Q: What is the target here, and what starts against it?

A: The target is a response regulator transcription factor from Chloroflexota, and the sequence may be only one domain of it. Response regulators are the output half of bacterial two-component signalling. What follows is computed throughout, structures and outcomes alike: the changes in binding are predictions, and none has been measured.

Q: The starting sequences are these, with residues counted straight along each chain rather than by an antibody scheme.
Target: MTKDKGQKIKILIADDHALFREGLRSLLEDQRDIEVVGEAEDGLQVERMAQTLQPDVILMDINMPVIDGVEATRAILRQNDSIGIVVLTMHRQDEYVFDALRAGARAYLLKDTRSRRLLEVIRAVSQGQSVIEPDMASRLLKEFRRLGQAEAKPQPAYQKLTEQERRILSYVAEGASNKEIAEAMSLAERTVKNYLTVIFQKLQVNNRTEAAIRAVKDGLVR
Starting binder, a nanobody: QVQLVESGGGSVQAGGSLRLSCAASGSVFSIKIAGWYRQAPGKQRELVAAISDEGDTRYADFVKGRFTISRDNAKNTVYLQMNSLKPEDTAVYYCKAHVTLRTPSGEREQYWGQGTQVTVSS

Computed backbone of the complex, before any changes:
Amino acid sequence: MTKDKGQKIKILIADDHALFREGLRSLLEDQRDIEVVGEAEDGLQVERMAQTLQPDVILMDINMPVIDGVEATRAILRQNDSIGIVVLTMHRQDEYVFDALRAGARAYLLKDTRSRRLLEVIRAVSQGQSVIEPDMASRLLKEFRRLGQAEAKPQPAYQKLTEQERRILSYVAEGASNKEIAEAMSLAERTVKNYLTVIFQKLQVNNRTEAAIRAVKDGLVR
Amino acid sequence: QVQLVESGGGSVQAGGSLRLSCAASGSVFSIKIAGWYRQAPGKQRELVAAISDEGDTRYADFVKGRFTISRDNAKNTVYLQMNSLKPEDTAVYYCKAHVTLRTPSGEREQYWGQGTQVTVSS
């Protein structure tokens, strides 16, 4: 479908943070060619509103509660694949980039992206284009090579762990302290702590003990 | 202090029914959105069903009309009625909820339950 000069790009904003949504709405409503047709604060609302409002573009937060933006993207595009979805996230995470693109998102941007760039991406996506930032493209290629290397192996619960994260988890399963892990891997202790936070989130566990148990019970490490 | 307390799991013959409950305890004002996930040994945790405070629902494709998610706002509780159970439904079922806390600012936080085992024998 071709837009004429009198028709605005219809945007649906999906994010669970009210201040961020307010900022996006203000930015977008200053544009003569863009109209915000709705706001959703969870994955179920965005799915319903996509059907009722028929937006041209959805700005989709990846970290929405209960149903995340990747799952919402997949569900929406199964019903209407003409909608352009721009996924926004606070964090660079290789598996989320890959999952979002596999689900059909046309762009994947950080929430701290400059306003001018976000507007360029919205306009490109509304015209049917896909936009991948260069540094995200590099992460996608790295993730693609990692998945190819792992395909002969079982698909356990930690399949989204990077090789570095798996190495750290192996030490945790052996009972190593953060200091011992840092020394073994030539990392700062603070860096090890940061990796562990990400590992716990990916394994959906709350602490080190649960991570160790899961690693052993589910065969995530050797 | 907020906990999601799951109940209603157990063993049942194929074709049977179970009703899972997930009660939010502690300083909870309300449940904004909640869902049920399941995880079989060696598999990824996957969404089964979700429900919002506005009554919107979503079911995974494998549910095929056999399960119904519902909520009781007065009890801050979410239910999963599971009918026509199959052996492939065997898994640990986890509740996940985004709740509004009973604080002056009305903060929202996400919690997981500890899981309840569902076993369906053929």
Where does the nanobody sit?

A: On a patch where helices meet loops. Target Leu44, Pro65, Val66 and Ile67 offer greasy surface; around them lie acidic Glu41, Asp42, Glu47 and Glu71 and basic Arg48 and Arg78. The binder's Ile33, Leu47 and Ala50 cover the greasy part, while its charged side chains reach the rim.

Q: Take D56W first. Asp56, in CDR2, packs against target Leu44 and Arg48 and forms a salt bridge with Arg48. True or false: the mutant would outperform the incumbent in binding the target?

A: False; the two are predicted to tie, so the incumbent stays. Trp56 still packs on Arg48, but its salt bridge is gone, and so is the one from binder Glu54 to Arg48. Perhaps the broad aromatic surface makes up for the lost charge pairing.

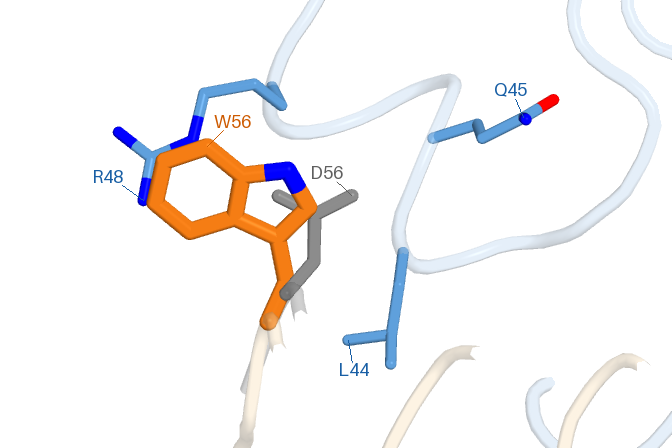
Close-up of D56W with target Leu44, Gln45 and Arg48; the old side chain is gray, the new one orange and the target's residues blue. Throughout, dashed lines are the polar contacts of just the one model drawn; the text follows the consensus of the predictions, so the two can differ.

Q: Next, A34V in CDR1 together with S52E in CDR2. Ala34 only grazes target Val66, and Ser52 only grazes Leu44. Does the pair compromise recognition of the target?

A: Yes, recognition is predicted to be badly compromised, and the incumbent stays. The model finds no binding arrangement it trusts, so there are no new contacts to read. Glu52 would bring negative charge near target Asp42, a plausible problem, but the two changes are not separated.

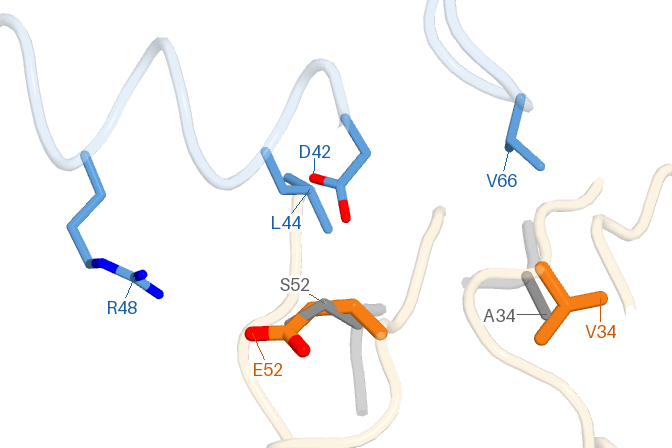
Close-up of S52E and A34V with target Asp42, Leu44, Arg48 and Val66.

Q: Now G35R in CDR1 with A97V in CDR3. Gly35 and Ala97 each make only slight contact with target Val66. True or false: compared with the incumbent, this mutant changes binding very little?

A: False; binding is predicted to deteriorate by a large margin. The incumbent is kept. Again the predicted placement is too uncertain to interpret. Both new side chains are bulkier, which may disturb a close fit, though this mutant cannot say which matters more.

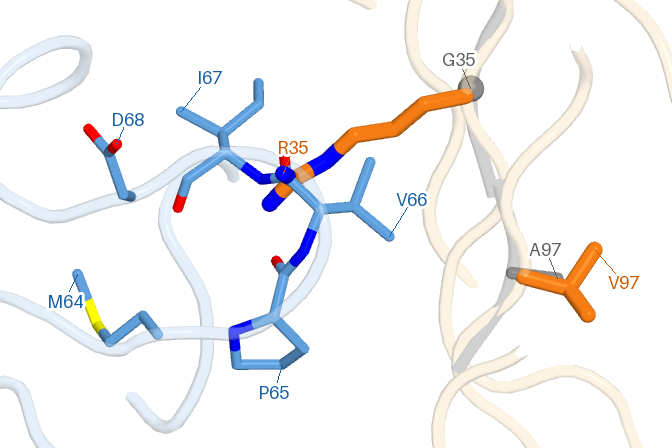
Close-up of G35R and A97V, laid onto the earlier design's pose, with target Met64, Pro65, Val66, Ile67 and Asp68.

Q: Consider K32Y with R58Y. Lys32, in CDR1, packs on target Glu41 and pairs with its charge. Arg58, in CDR2, packs on Glu47 and Ile67 and forms salt bridges with Glu47 and Glu71. Is the double change likely to be harmful to binding?

A: Yes, very harmful, according to the prediction, and the incumbent stands. No dependable pose emerges. Tyrosine carries no positive charge, so both positions lose their means of pairing with the target's acids. The blame cannot be divided between them from this mutant.

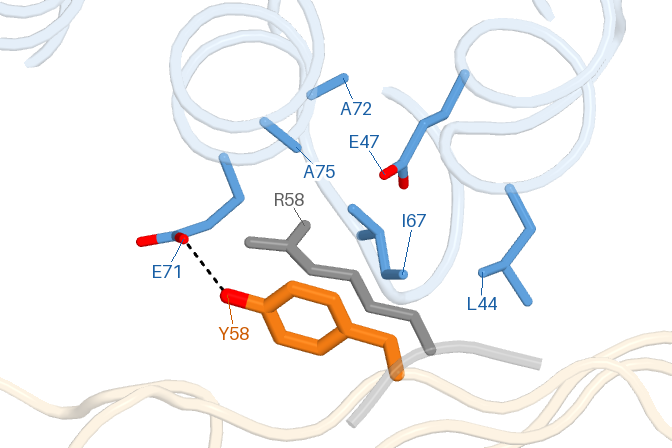
Close-up of R58Y with target Leu44, Glu47, Ile67, Glu71, Ala72 and Ala75.

Q: K32H changes the first of those positions alone, where Lys32 packs on and pairs with target Glu41. Is it favourable or unfavourable for binding?

A: Neither; it looks neutral in the prediction, and the incumbent remains. His32 still packs on Glu41 and gains a hydrogen bond to target Asp42. That new polar contact may offset the missing salt bridge.

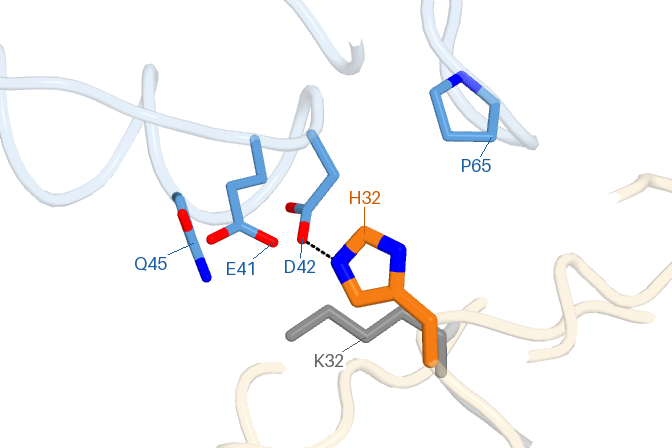
Close-up of K32H with target Glu41, Asp42, Gln45 and Pro65.

Q: In CDR3, His98 packs on target Pro65. Does H98Q represent an improvement in binding?

A: Yes, a plain improvement is predicted, and H98Q is carried forward into the incumbent. Gln98 packs on Pro65 just as His98 did, so the listed contacts do not explain the gain.

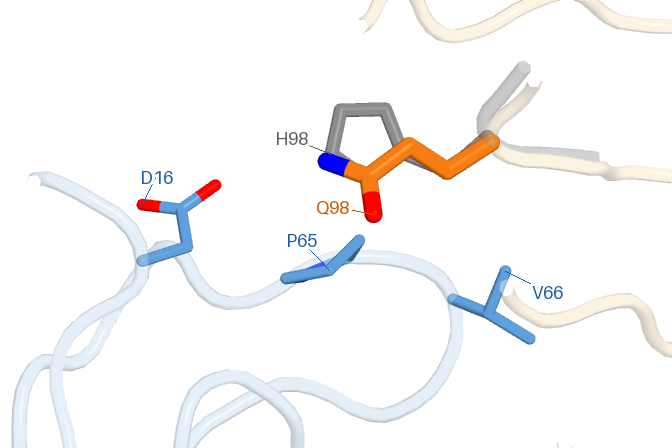
Close-up of H98Q with target Asp16, Pro65 and Val66.

Q: With Gln98 in place, try S52T. Ser52 packs on target Leu44. True or false: this mutant would outperform the incumbent?

A: False; it is predicted to underperform, so Ser52 stays. Thr52 keeps the Leu44 contact, but binder Ile33 loses its own packing on Leu44 and Glu54 loses its salt bridge with Arg48. Binder Arg58 also ends up near target Arg78, where like charges repel. The added methyl group may be enough to shift these neighbours.

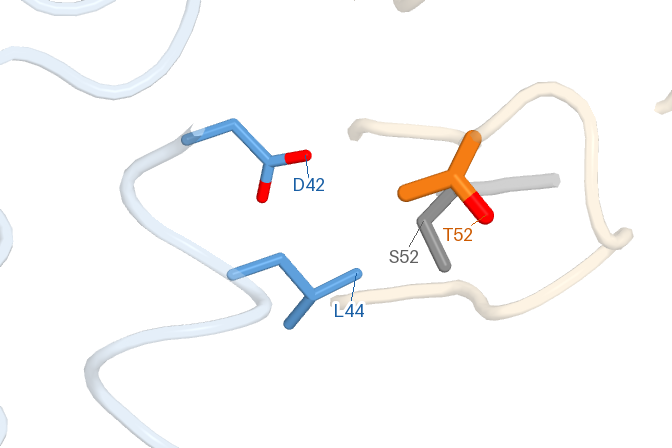
Close-up of S52T with target Asp42 and Leu44.

Q: R58F removes the arginine that pairs with target Glu47 and Glu71 and packs on Ile67. Does it compromise recognition?

A: Yes, predicted recognition is plainly weaker, and Arg58 is retained. Phe58 still packs on Ile67 and adds Ala75, but both salt bridges vanish. The extra greasy contact probably does not repay the loss of charge pairing beside two acids.

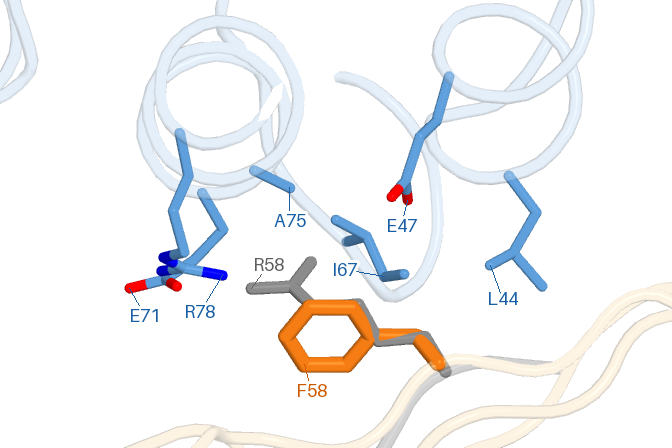
Close-up of R58F with target Leu44, Glu47, Ile67, Glu71, Ala75 and Arg78.

Q: Glu54, in CDR2, forms a salt bridge with target Arg48. True or false: compared with the incumbent, E54L changes binding very little?

A: True, as far as the prediction can tell; the incumbent is unchanged. Leu54 packs on target Gln45 instead, and binder Asp56 now packs on Arg48. These contacts may compensate for the lost salt bridge.

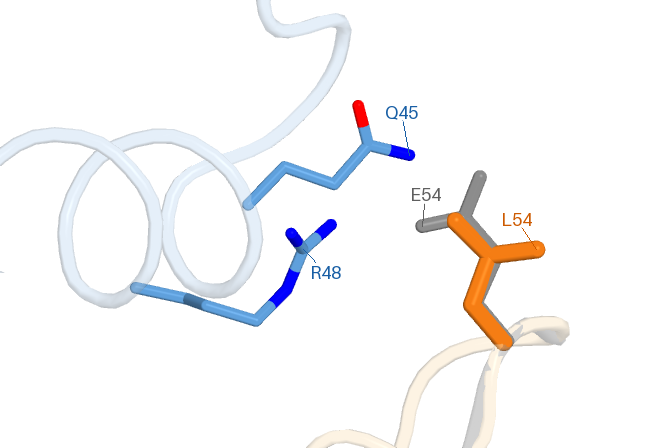
Close-up of E54L, with the old binder laid onto the new pose, and target Gln45 and Arg48.

Q: G35S comes with I51F. Gly35 lightly touches target Val66, and Ile51, in CDR2, lightly touches Leu44. Is this mutant likely to be harmful to binding?

A: Yes, the modelled loss is large, and neither change is kept. The binder's position cannot be predicted with confidence. Both replacements are larger than the originals, so crowding is a possible cause, but the pair leaves their separate effects unknown.

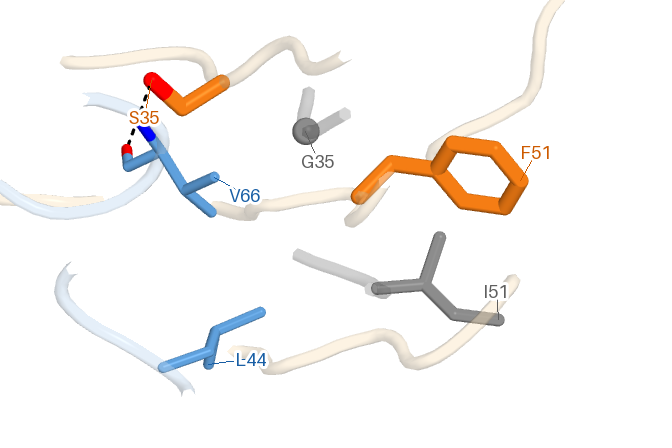
Close-up of G35S and I51F with target Leu44 and Val66.

Q: S52N and Q110E come together. Ser52 packs on target Leu44; Gln110, in CDR3, packs on Pro65 and hydrogen-bonds to the backbone of Val66. Favourable or unfavourable?

A: Favourable: the prediction is plainly better, and both changes enter the incumbent. Asn52 keeps Leu44 and adds packing and a hydrogen bond to target Asp42. Glu110 keeps both of Gln110's contacts. Elsewhere, Glu54 gains a hydrogen bond to Gln45 and Asp56 packs on Arg48, although binder Asp53 now sits near the like-charged Asp42. Asn52's new polar contact is a likely contributor, but the two changes are never tested apart.

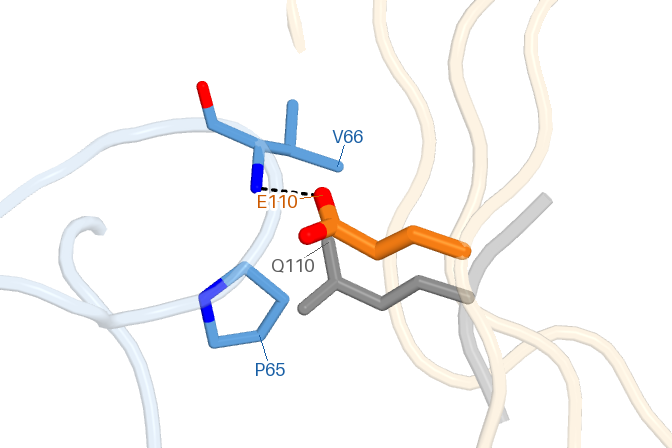
Close-up of Q110E with target Pro65 and Val66.

Q: From that incumbent, G35F is paired with N52Q. Gly35 grazes target Val66, while Asn52 packs on Asp42 and Leu44 and hydrogen-bonds to Asp42. Does this represent an improvement?

A: No, a severe regression is predicted, and the incumbent holds. No credible pose remains to show what Phe35 or Gln52 would touch. A large aromatic ring replacing glycine may be hard to fit, but the longer Gln52 could also contribute.

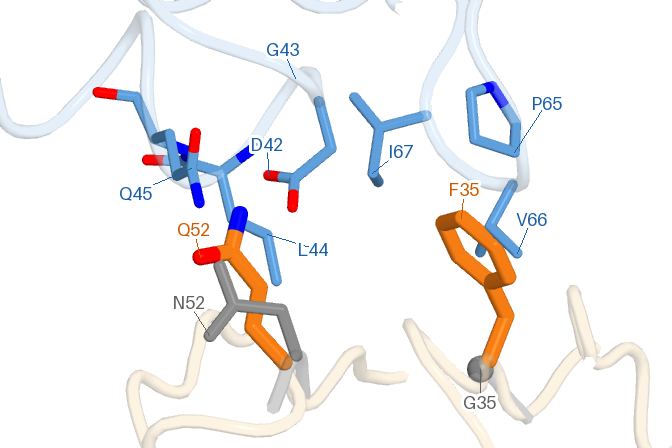
Close-up of N52Q and G35F, laid onto the earlier design's pose, with target Asp42, Gly43, Leu44, Gln45, Pro65, Val66 and Ile67.

Q: G35R can now be judged alone, again at the glycine that lightly touches Val66. True or false: it would outperform the incumbent?

A: False; it is predicted to underperform heavily, and Gly35 stays. Arg35 does find partners, packing on target Ile67 and Asp68 and pairing with Asp68's charge. Yet binder Tyr37 loses its hydrogen bond to the Val66 backbone, and Leu47 and Ala50 lose their packing on Ile67. The long side chain probably displaces that established core.

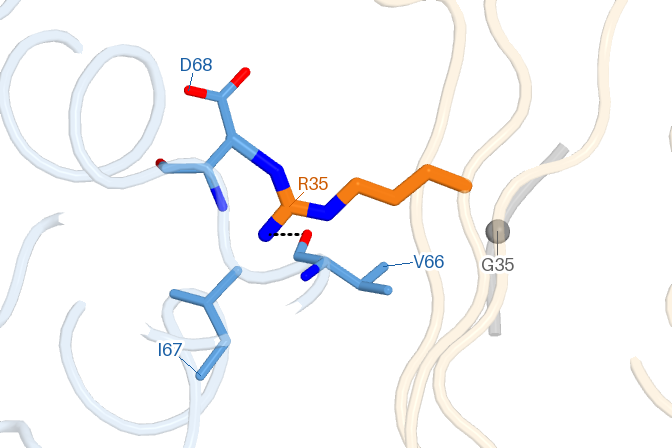
Close-up of G35R with target Val66, Ile67 and Asp68.

Q: G35D joins E110V. Gly35 has its slight Val66 contact; Glu110 packs on Pro65 and hydrogen-bonds to the Val66 backbone. Does the mutant compromise recognition?

A: Yes, by a wide margin in the prediction, so the incumbent survives. Asp35 packs on Val66 and Ile67. Val110 keeps Pro65 but loses the hydrogen bond, which its nonpolar side chain cannot make. Binder Ile33 also leaves Pro65. New contacts from Lys32 to Glu41, Arg58 to the Glu71 backbone and Gln98 to Asp16 evidently do not rescue it. Either change could be responsible.

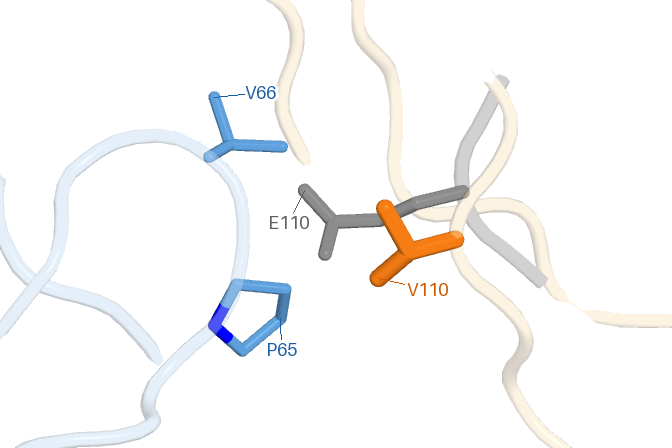
Close-up of E110V with target Pro65 and Val66.

Q: T57V and R58V sit side by side in CDR2. Thr57 barely meets target Leu44; Arg58 packs on Glu47 and Ile67 and forms a salt bridge with Glu47. True or false: binding changes very little?

A: False; a steep deterioration is predicted, and the incumbent is kept. Val57 contacts Leu44 no better than before, and Val58 packs only on Leu44. Losing Arg58's charge is the likelier cause, in line with R58F, though T57V is not tested alone. Asp53 also moves out of Asp42's reach, which brings no visible rescue.

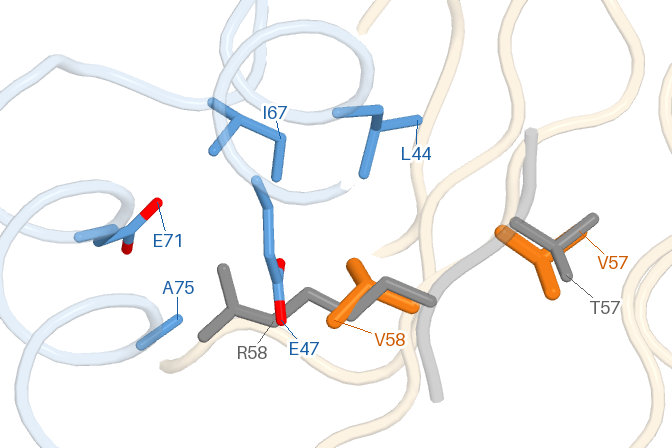
Close-up of R58V and T57V with target Leu44, Glu47, Ile67, Glu71 and Ala75.

Q: G35S returns, now with D56E. Gly35 touches Val66 slightly; Asp56 packs on Leu44 and Arg48 and pairs with Arg48. Is this likely to be harmful?

A: Yes, strongly harmful in the prediction, and the incumbent stays. Ser35 still only skims Val66. Glu56 keeps the Arg48 salt bridge and reaches Gln45, but gives up Leu44 and lies near like-charged Asp42. Arg58 also approaches Arg78, while Gln98 gains a hydrogen bond to Asp16. Those like-charge approaches may hurt, but the two changes remain entangled.

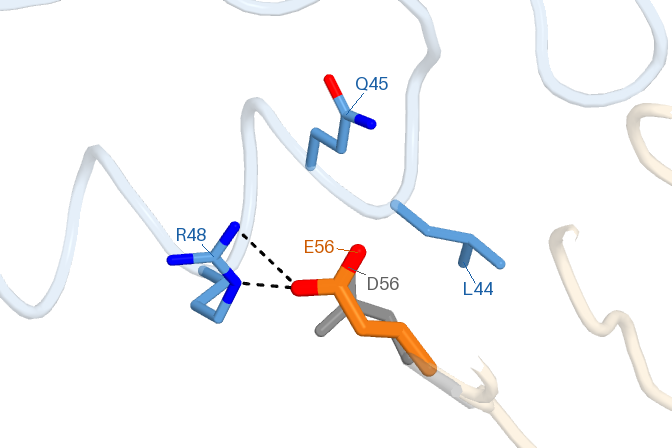
Close-up of D56E with target Leu44, Gln45 and Arg48.

Q: Which design finishes as the best?

A: The one carrying H98Q, S52N and Q110E, predicted to bind far better than the start.
Final binder: QVQLVESGGGSVQAGGSLRLSCAASGSVFSIKIAGWYRQAPGKQRELVAAINDEGDTRYADFVKGRFTISRDNAKNTVYLQMNSLKPEDTAVYYCKAQVTLRTPSGEREEYWGQGTQVTVSS

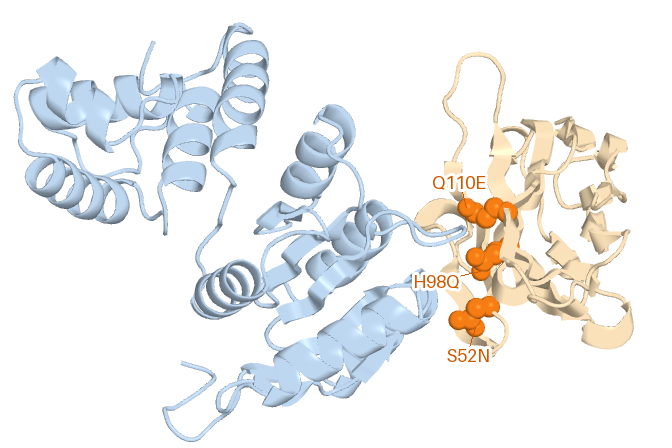
The whole final complex, with the target pale blue, the binder pale orange and the side chains that differ from the start as orange spheres.

Q: So what does this target want from a binder?

A: The predictions favor a greasy centre with a charged and polar rim. Binder Ile33, Leu47 and Ala50 cover target Leu44, Pro65, Val66 and Ile67, and Tyr37 holds the Val66 backbone; none of these four is itself varied.

Position 58 wants arginine, facing Glu47: phenylalanine alone is worse, and tyrosine and valine fail in company. Position 35 wants glycine. Arginine fails there alone, and every other replacement fails alongside a second change, so bulk and charge are best avoided.

Position 52 favors a small polar side chain. Asparagine can reach Asp42, although its gain arrives with Glu110; threonine is worse, and glutamate and glutamine fail in pairs. Position 98 favors glutamine over histidine, for reasons the contacts do not show. At 110, a side chain able to hydrogen-bond to the Val66 backbone looks sensible, while valine's failure is clouded by G35D.

Positions 32, 54 and 56 look more forgiving: histidine, leucine and tryptophan, respectively, each tie when tried alone. That tolerance has limits, since K32Y and D56E both appear in failed pairs.